# Nanobody mutations against a DUF2258 domain-containing protein

The target is a DUF2258 domain-containing protein from an unclassified Candidatus Hadarchaeia.

Target, numbered sequentially: MDITEFIGRSVNAPKFLGTLERQGWFVSYTILLAEKHVEDPEGKRIVVAVVLLGDYLWNIQTIRFEEVVYGAERTRRKKLENPPPEIAEKILEEIKHAFERAKELPDHIKKRLEEFKAQTATEAGSF

Starting nanobody, the first template, also numbered sequentially: QVQLQESGGGLVQAGGSLRLSCAASGRTSSIREMGWFRKAPGKEREFVAAINLRGSLTYYADSVKGRFAFSRDNAKNTVYLQMNSLKPEDTAVYYCVAVVLGDDYDDYFLGKRYWGQGTQVTVSS

Predicted complex (target, then binder):
Amino acid sequence: MDITEFIGRSVNAPKFLGTLERQGWFVSYTILLAEKHVEDPEGKRIVVAVVLLGDYLWNIQTIRFEEVVYGAERTRRKKLENPPPEIAEKILEEIKHAFERAKELPDHIKKRLEEFKAQTATEAGSF
Amino acid sequence: QVQLQESGGGLVQAGGSLRLSCAASGRTSSIREMGWFRKAPGKEREFVAAINLRGSLTYYADSVKGRFAFSRDNAKNTVYLQMNSLKPEDTAVYYCVAVVLGDDYDDYFLGKRYWGQGTQVTVSS
Repeated sequence: MDITEFIGRSVNAPKFLGTLERQGWFVSYTILLAEKHVEDPEGKRIVVAVVLLGDYLWNIQTIRFEEVVYGAERTRRKKLENPPPEIAEKILEEIKHAFERAKELPDHIKKRLEEFKAQTATEAGSF
Repeated sequence: QVQLQESGGGLVQAGGSLRLSCAASGRTSSIREMGWFRKAPGKEREFVAAINLRGSLTYYADSVKGRFAFSRDNAKNTVYLQMNSLKPEDTAVYYCVAVVLGDDYDDYFLGKRYWGQGTQVTVSS
């Protein structure tokens, strides 16, 4: 399963995020962001999956993995290019499920998509 | 319909602090998230901070992490933004936002945003 299948595709953002929230993701409806924290099977580290949507087209802009890094003063997160396969597969199945439930777009997003294609708008996701 | 009233803005010297308040009134039971945006002259409106009212994470813009703290008064439908170590680049009109979801995530009114009128924060050098 490949995350590039989802990048750029628009969804009904409240329904997409709400579906993920019910599956235990932390979401923000203000910045259209979802995060899921998954403990590595051996309990040695925490993997964070992050999904970000654009505000104008409600398009999936980012799907990435990070790992929690414990420092002397504070906890930080760094990009994880090769997440454990079992975690990545589970995360992508949850994203696919949310996508399938939210793939029917509301009319105002369909209209923006048509306008964007005609105009080549450069300000996608503007608030 | 929801109404938002910001307060607490003003003029402060660099390095100083201010605390913004945002009180929500009206049909507040449907508010899922509250947050702050800011608009400076010549810039697009930018996200500052938000909290999901179901006890999810508080989110901050990178430019304010460690300096600003978002909190909520559970009983009053009021949120606060404590702004410390203020810099001239924090100068902006600060807007409170409330995101209202319907009773069902499948509801056609999901994701409506309500905005306050804004409060000016000016940070002098």

Structures and outcomes alike are computed, not measured: each comparison reflects how favorably a structure prediction model rates the variant's interface.

## 1. Asp106Trp/Leu110Met

What happens when two CDR3 residues of the nanobody change together? In the template, Asp106 forms a salt bridge with the target's Lys15 and rests against it, while Leu110 packs on the target's Pro14. The mutations put a large aromatic ring at 106 and a flexible, still hydrophobic side chain at 110.

Prediction: The double mutant underperforms the template in silico by a large margin, so the template stays. The model gives no reliable placement for either new side chain. A likely factor is the lost negative charge opposite Lys15, but the trial cannot separate the two mutations.

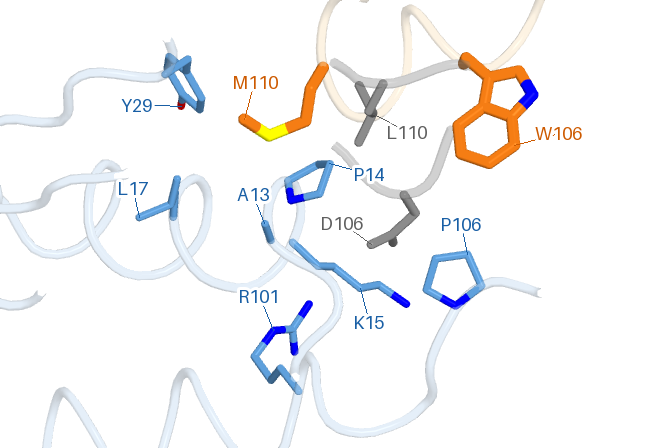
Asp106Trp/Leu110Met, with the old side chains in gray, the new ones in orange and target residues, including Pro14, Lys15 and Arg101, in blue. Throughout, dashed lines are the polar contacts of just the one model drawn; the text counts only contacts that most of the models share.

## 2. Val99Gly/Asp106Ser/Arg113Asp

Can three CDR3 positions change at once? Val99 packs on the target's Tyr29 and Thr30. Asp106 pairs with Lys15. Arg113 hydrogen-bonds to the backbone of Thr30 and forms a salt bridge with the target's Asp55. The mutations remove a side chain at 99, remove a charge at 106 and reverse one at 113.

Prediction: The triple mutant is predicted to destabilize the complex, and the template is kept. Its new contacts cannot be read with confidence. Placing an acid near Asp55 probably invites repulsion, though the blame may be shared among all three mutations.

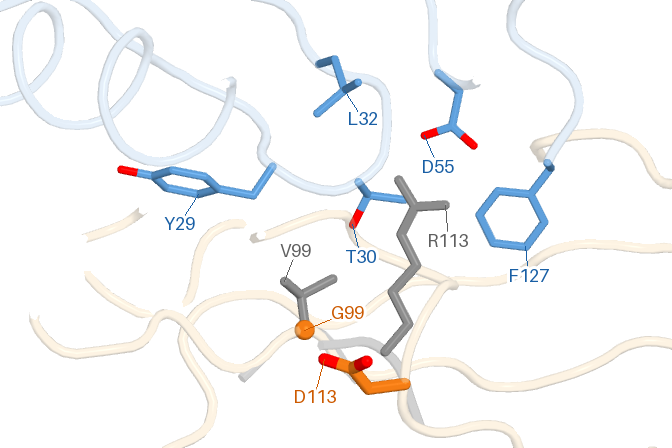
Arg113Asp and Val99Gly, laid onto the earlier design's pose, near target residues Tyr29, Thr30 and Asp55.

## 3. Arg113Asn

What does Arg113 in CDR3 contribute on its own? It reaches the backbone of the target's Thr30 through a hydrogen bond and Asp55 through a salt bridge. Asn is shorter and polar, but uncharged.

Prediction: Arg113Asn underperforms the template in silico, which therefore remains in place. The model is unsure where Asn113 sits. Since this is a single mutation, the drop belongs to position 113, and the loss of positive charge is a plausible reason.

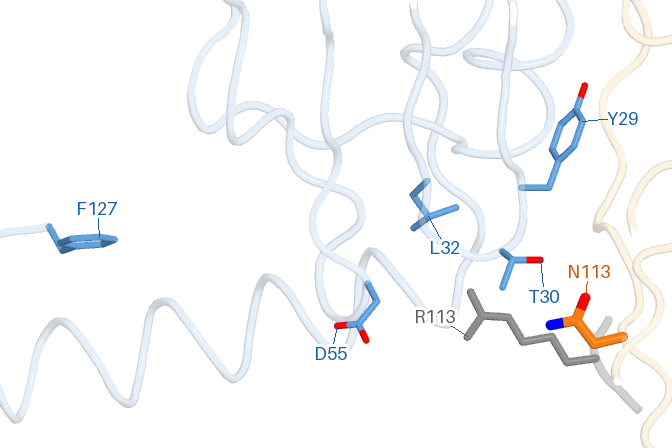
Arg113Asn, with target residues Tyr29, Thr30 and Asp55 among those drawn.

## 4. Tyr59Ile

Does CDR2 need an aromatic ring at position 59? Tyr59 packs on the target's Val27, Ser28, Ile31 and Leu33. Ile is also hydrophobic, but smaller and without a ring.

Prediction: The mutation is roughly neutral in silico, and the template is not replaced. Ile59 packs only on Ile31, while the binder's Leu57 gains packing on Val27. That gain may offset part of what the smaller side chain gives up.

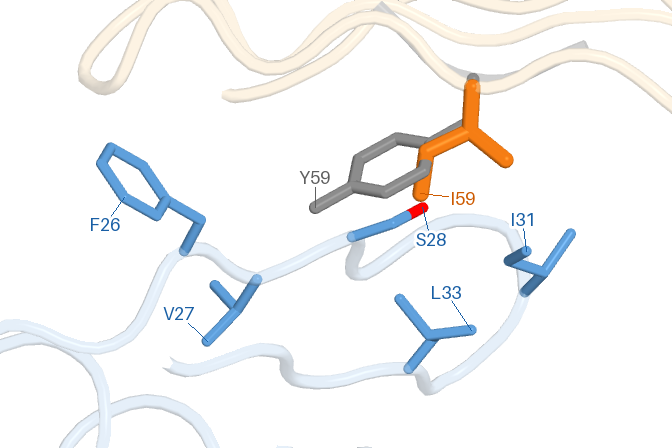
Tyr59Ile beside target residues Phe26, Val27, Ser28, Ile31 and Leu33.

## 5. Arg113Gln

Is a longer amide a workable stand-in for Arg113? The original side chain hydrogen-bonds to the backbone of the target's Thr30 and pairs with Asp55. Gln is longer than Asn and still polar, but it too has no charge.

Prediction: Arg113Gln is predicted to destabilize the complex, so Arg113 stays in the template. The placement of Gln113 is uncertain. With both amides falling short, extra length does not appear to make up for the missing charge.

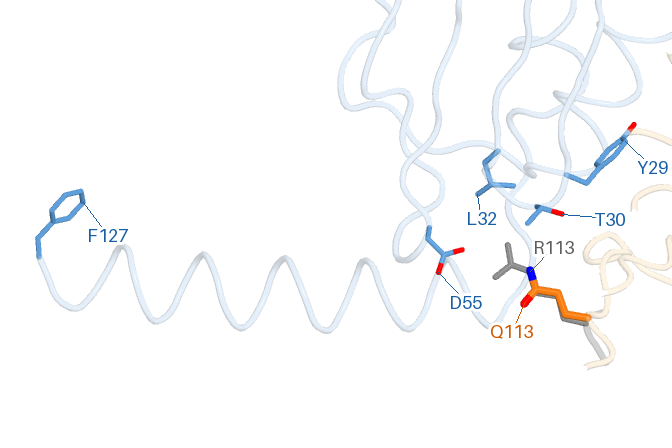
Arg113Gln, with target residues Tyr29, Thr30 and Asp55 among those drawn.

## 6. Glu33Ile/Ala50Gly/Leu110Tyr

How does the interface respond to one mutation in each CDR? Glu33, in CDR1, hydrogen-bonds to the target's Ser28 and Thr30 and to the backbone of Tyr29 and Thr30, and packs on all three residues. Ala50, in CDR2, packs on Thr30. Leu110, in CDR3, packs on Pro14.

Prediction: The triple mutant underperforms in silico by a wide margin, and nothing is carried forward. No new contact is predicted clearly enough to interpret. Ile33 cannot form the side-chain hydrogen bonds of Glu33, a probable cost, but the other two mutations may also contribute.

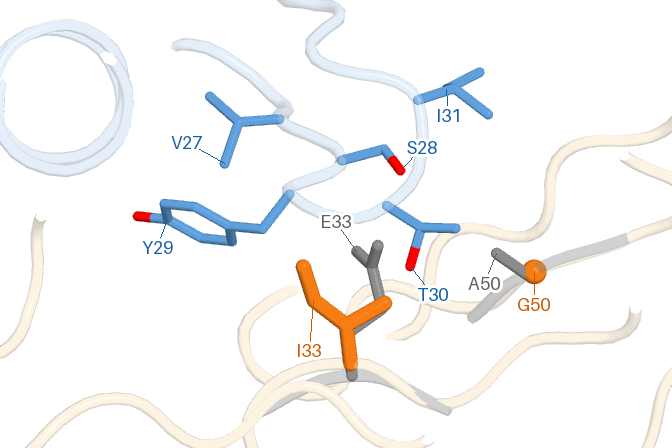
Glu33Ile and Ala50Gly, laid onto the earlier design's pose, near target residues Ser28, Tyr29 and Thr30.

## 7. Asn52Ser/Ser56Gly/Val99Gln

What if two CDR2 residues and one CDR3 residue change? Asn52 hydrogen-bonds to the target's Glu21 and to the backbone of Val27. Ser56 has no lasting contact with the target. Val99 packs on Tyr29 and Thr30.

Prediction: This combination is predicted to destabilize the complex, leaving the template as it is. The new side chains have no dependable placement. Polar Gln may suit the packing site of Val99 poorly, but the trial does not isolate that effect.

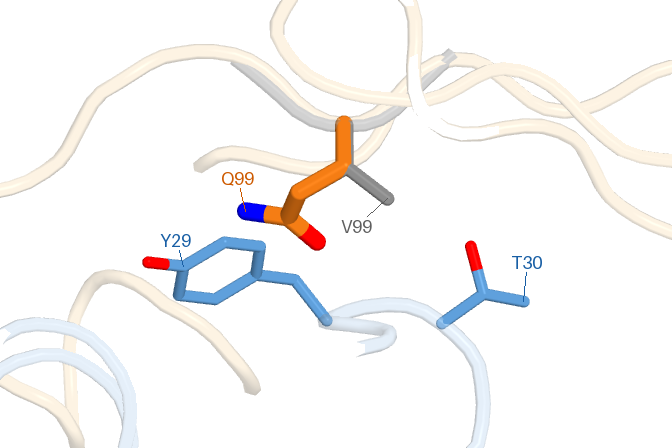
Val99Gln, laid onto the earlier design's pose, near target residues Tyr29 and Thr30.

## 8. Glu33Thr/Gly111Asp/Arg113Ala

Can a small polar residue serve at position 33 while CDR3 changes too? Glu33 holds its hydrogen bonds around the target's Ser28, Tyr29 and Thr30. Gly111 just grazes Pro14. Arg113 contacts the Thr30 backbone and Asp55.

Prediction: The variant falls far behind the template in silico, and the template stands. Its new contacts are not resolved. Two charged side chains that bond to the target are gone, which probably matters, although their separate shares are unknown.

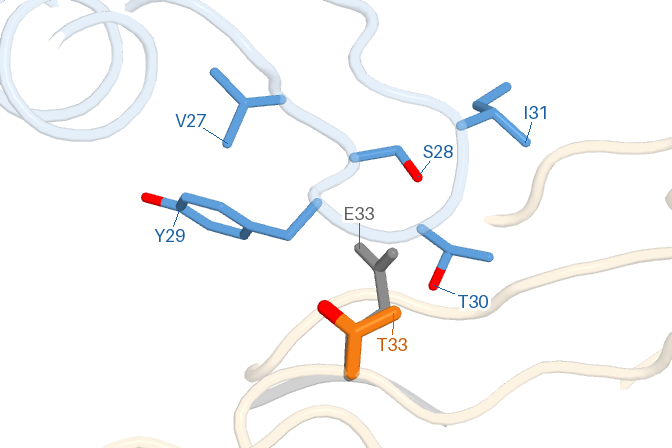
Glu33Thr, laid onto the earlier design's pose, near target residues Ser28, Tyr29 and Thr30.

## 9. Gly55Ser

Does a residue away from the target matter? Gly55 sits in CDR2 and makes no lasting target contact. Ser adds a small polar side chain.

Prediction: Gly55Ser outperforms the template in silico by a large margin and becomes part of the new template. Yet Ser55 has no lasting target contact either. Elsewhere, the binder's Glu33 loses its packing on Thr30, and Tyr105 loses its packing on Gly18 and its hydrogen bond to Glu21. The contacts therefore do not explain the gain.

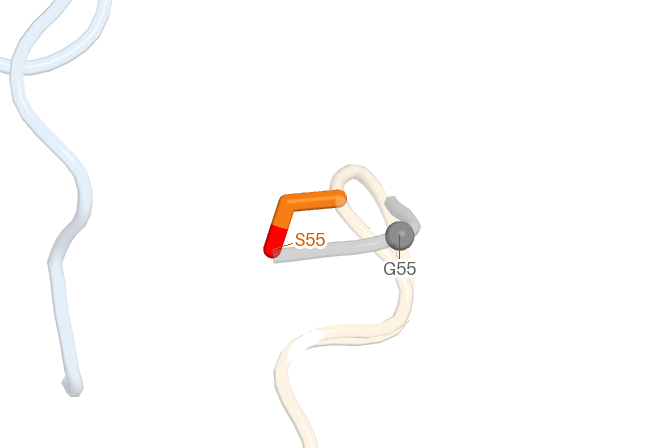
Gly55Ser, with no target residue close enough to be drawn.

## 10. Leu110Ile

Does the shape of a hydrophobic side chain matter at CDR3 position 110? Leu110 packs on the target's Pro14. Ile has the same number of carbons, branched differently.

Prediction: The mutation makes little difference in silico, and the template keeps Leu110. Ile110 has no lasting contact with the target. The packing of Leu110 on Pro14 therefore seems to contribute little by itself.

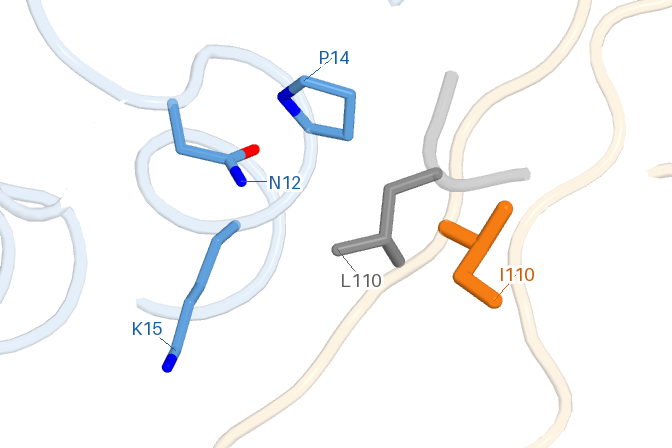
Leu110Ile near target residues Asn12, Pro14 and Lys15.

## 11. Leu101Arg

Can CDR3 position 101 carry a charge? Leu101 packs on the target's Tyr29. Arg is longer and positively charged.

Prediction: Leu101Arg is predicted to destabilize the complex strongly, so it is dropped. Arg101 of the binder finds no lasting target contact, the pose shifts, and the binder's Tyr59 loses its hydrogen bond to the backbone of Val27. A charged side chain probably fits poorly where a hydrophobic one packs.

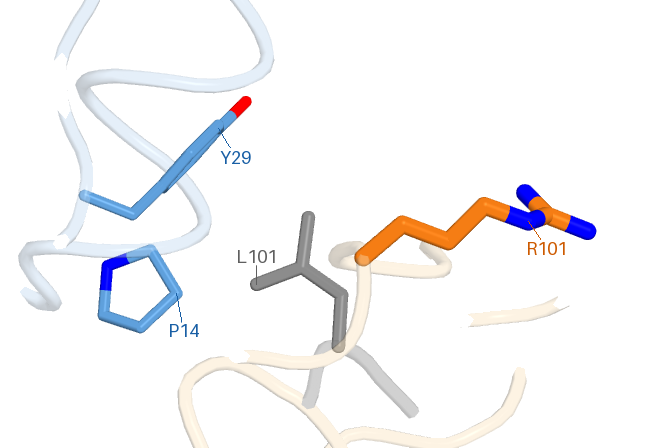
Leu101Arg near target residues Pro14 and Tyr29.

## 12. Glu33Val

What does Glu33 in CDR1 do when it is the only residue changed? In the current template it hydrogen-bonds to the target's Ser28 and Thr30 and to the backbone of Tyr29 and Thr30, and it packs on Ser28 and Tyr29. Val is small and hydrophobic.

Prediction: Glu33Val underperforms the template in silico by a large margin, and Glu33 remains. The position of Val33 is not predicted reliably. Val has no polar group to replace those hydrogen bonds, which likely accounts for much of the loss.

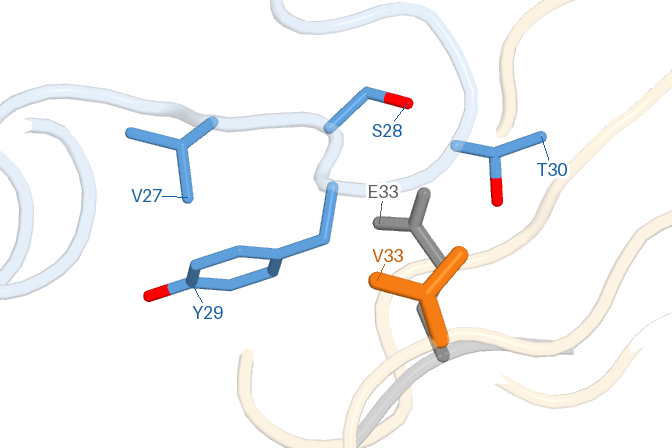
Glu33Val, laid onto the earlier design's pose, near target residues Val27, Ser28, Tyr29 and Thr30.

## 13. Leu57Ala/Tyr59Trp

What if one CDR2 side chain shrinks while its neighbor grows? Leu57 packs on the target's Phe26. Tyr59 packs on Val27, Ser28 and Leu33 and hydrogen-bonds to the backbone of Val27.

Prediction: The pair outperforms the template in silico, and both mutations are carried forward. Ala57 still packs on Phe26, and Trp59 packs on Phe26, Val27, Ser28, Leu33 and Glu35. The larger aromatic surface of Trp may help, but the trial does not separate it from Leu57Ala.

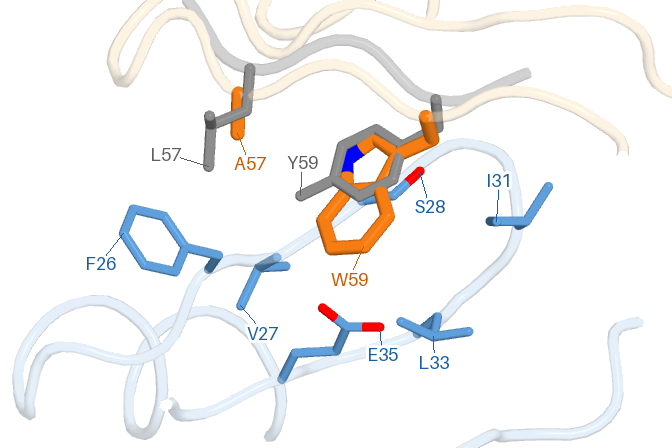
Tyr59Trp and Leu57Ala, with target residues Phe26, Val27, Ser28, Leu33 and Glu35 among those drawn.

## 14. Arg32Asn/Leu101Ile/Leu110Tyr

How do a CDR1 mutation and two CDR3 mutations combine? Arg32 forms a salt bridge with the target's Glu21 and packs on Tyr29. Leu101 packs on Tyr29. Leu110 now packs on Ala13, Pro14, Tyr29 and Trp58.

Prediction: The combination is predicted to destabilize the complex, and the template is unchanged. Asn32 has no lasting target contact, Ile101 packs on Pro14 and Tyr29, and Tyr110 keeps only Trp58. The pose shifts, and the binder's Arg113 swaps its salt bridge with Asp55 for a hydrogen bond to the Tyr29 backbone. Losing the charge pair with Glu21 is one likely cost among several.

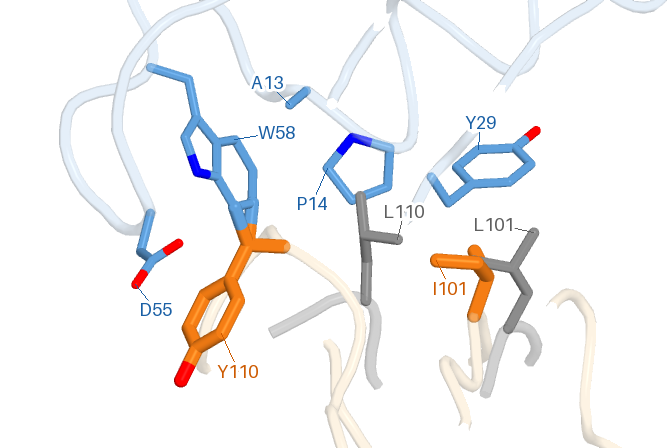
Leu110Tyr and Leu101Ile near target residues Ala13, Pro14, Tyr29 and Trp58.

## 15. Glu33His

Could another polar side chain replace Glu33? The template residue hydrogen-bonds to the target's Ser28 and Thr30 and to the backbone of Tyr29 and Thr30. His can also form hydrogen bonds, but it carries a ring rather than an acidic group.

Prediction: Glu33His underperforms in silico by a large margin, so Glu33 is retained. The new contacts remain unclear. Polarity alone does not seem to be enough; the acidic group itself is probably what suits this site.

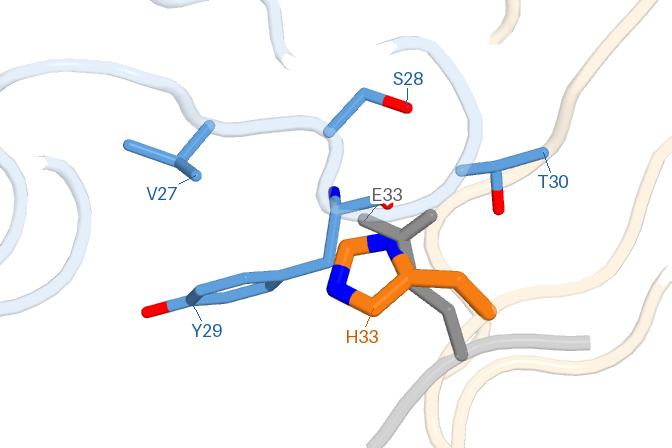
Glu33His near target residues Val27, Ser28, Tyr29 and Thr30.

## 16. Met34Val/Leu110Phe/Lys112Pro

What do three changes in CDR1 and CDR3 do together? Met34 and Lys112 have no lasting contact with the target. Leu110 packs on Ala13, Pro14, Tyr29 and Trp58.

Prediction: The triple mutant outperforms the template in silico and becomes the new template. Phe110 packs on Pro14, Tyr29, Leu32 and Trp58. The backbone of the binder's Asp106 hydrogen-bonds to Arg22, and Asp107 packs on Lys15 and forms a salt bridge with the target's Arg101. Trp59 loses Glu35, and Arg113 loses its salt bridge with Asp55. Aromatic packing by Phe110 may help, but no single mutation can be credited.

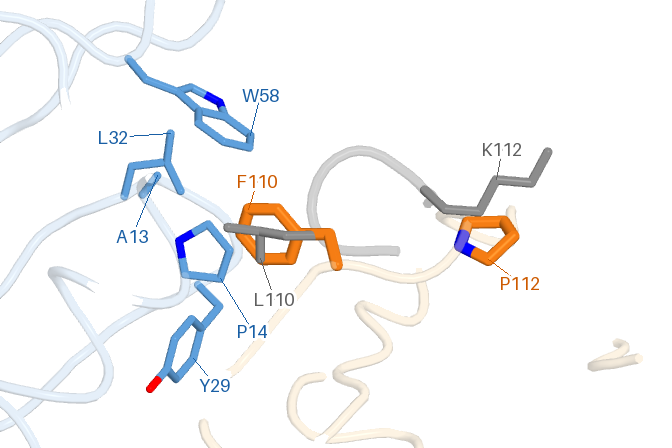
Leu110Phe and Lys112Pro near target residues Pro14, Tyr29, Leu32 and Trp58.

## 17. Phe109Val

Does the ring at CDR3 position 109 matter? Phe109 has only marginal contact with the target's Pro14. Val is much smaller but still hydrophobic.

Prediction: The mutation is close to neutral in silico, and the template keeps Phe109. Val109 has the same marginal contact with Pro14. A side chain that contributes so little at the interface probably has little to lose.

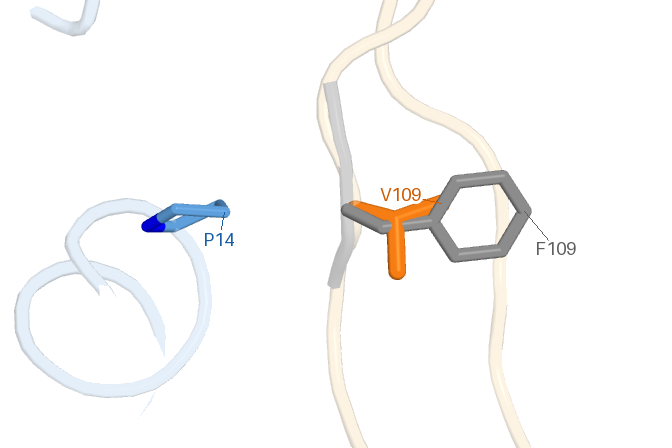
Phe109Val near target residue Pro14.

## 18. Gly35Pro/Tyr108Asp

Can a rigid residue in CDR1 and an acid in CDR3 improve the fit? Gly35 lies at the edge of contact with the target's Thr30. Tyr108 packs on Pro14, Gly18 and Tyr29.

Prediction: The double mutant performs about as well as the template in silico, and neither mutation is adopted. Pro35 packs on Thr30, while Asp108 packs on Pro14 and forms a salt bridge with Arg22. Arg32 gains a hydrogen bond to Tyr29, and Ser55 gains packing on Phe26. Against this, Glu33 and Val99 lose packing on Tyr29, and Ala50 loses Thr30. The gains and losses may roughly cancel.

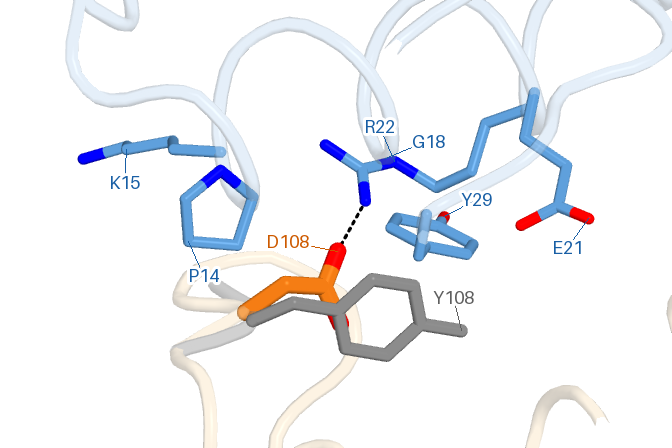
Tyr108Asp, with target residues Pro14, Gly18, Arg22 and Tyr29 among those drawn.

## What this target wants from a binder

The overall best is the template set in trial 16. It carries Met34Val, Gly55Ser, Leu57Ala, Tyr59Trp, Leu110Phe and Lys112Pro, and is predicted to outperform the starting nanobody by a large margin.

Final nanobody: QVQLQESGGGLVQAGGSLRLSCAASGRTSSIREVGWFRKAPGKEREFVAAINLRSSATWYADSVKGRFAFSRDNAKNTVYLQMNSLKPEDTAVYYCVAVVLGDDYDDYFFGPRYWGQGTQVTVSS

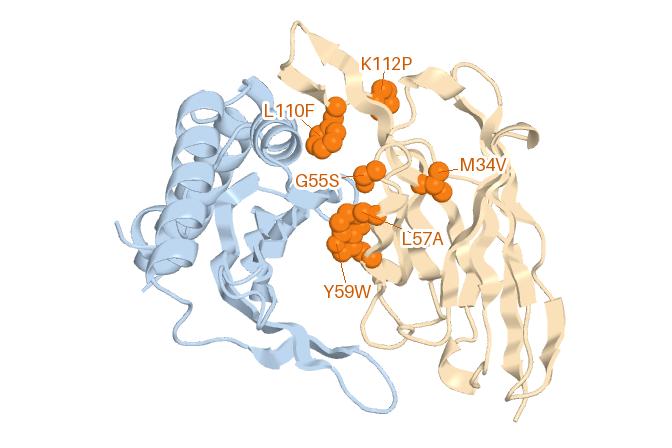
The whole final complex, with the target in pale blue, the nanobody in pale orange and the side chains that differ from the start as orange spheres.

The predictions most clearly favor Glu at position 33, facing the target's Ser28, Tyr29 and Thr30. Val and His each fail there alone, and Ile and Thr fail in combinations. Position 113 favors Arg: Asn and Gln both underperform alone. Its salt bridge with Asp55 is not indispensable, however, because the final design lacks it while Arg113 still bonds to the backbone of Tyr29 and Thr30.

Position 101 calls for a hydrophobic side chain against Tyr29, and Arg is best avoided. Position 59 suits a broad hydrophobic one along Phe26, Val27, Ser28, Ile31 and Leu33. Trp appears in the final design, but its benefit is not separated from Leu57Ala, and Ile performs about as well as Tyr. At position 110, Phe packs well in the final design, yet Ile is neutral in an earlier template and Tyr appears only in losing combinations, so an aromatic ring is no guarantee.

Charge should complement the target. Arg32 pairs with Glu21, and Asp107 with Lys15 and Arg101. Mutations that remove Arg32 or Asp106 appear only in losing combinations, so their individual costs remain open. Finally, Gly55Ser is a reminder to test positions beyond the direct contacts: it brings a large predicted gain that the contacts do not explain.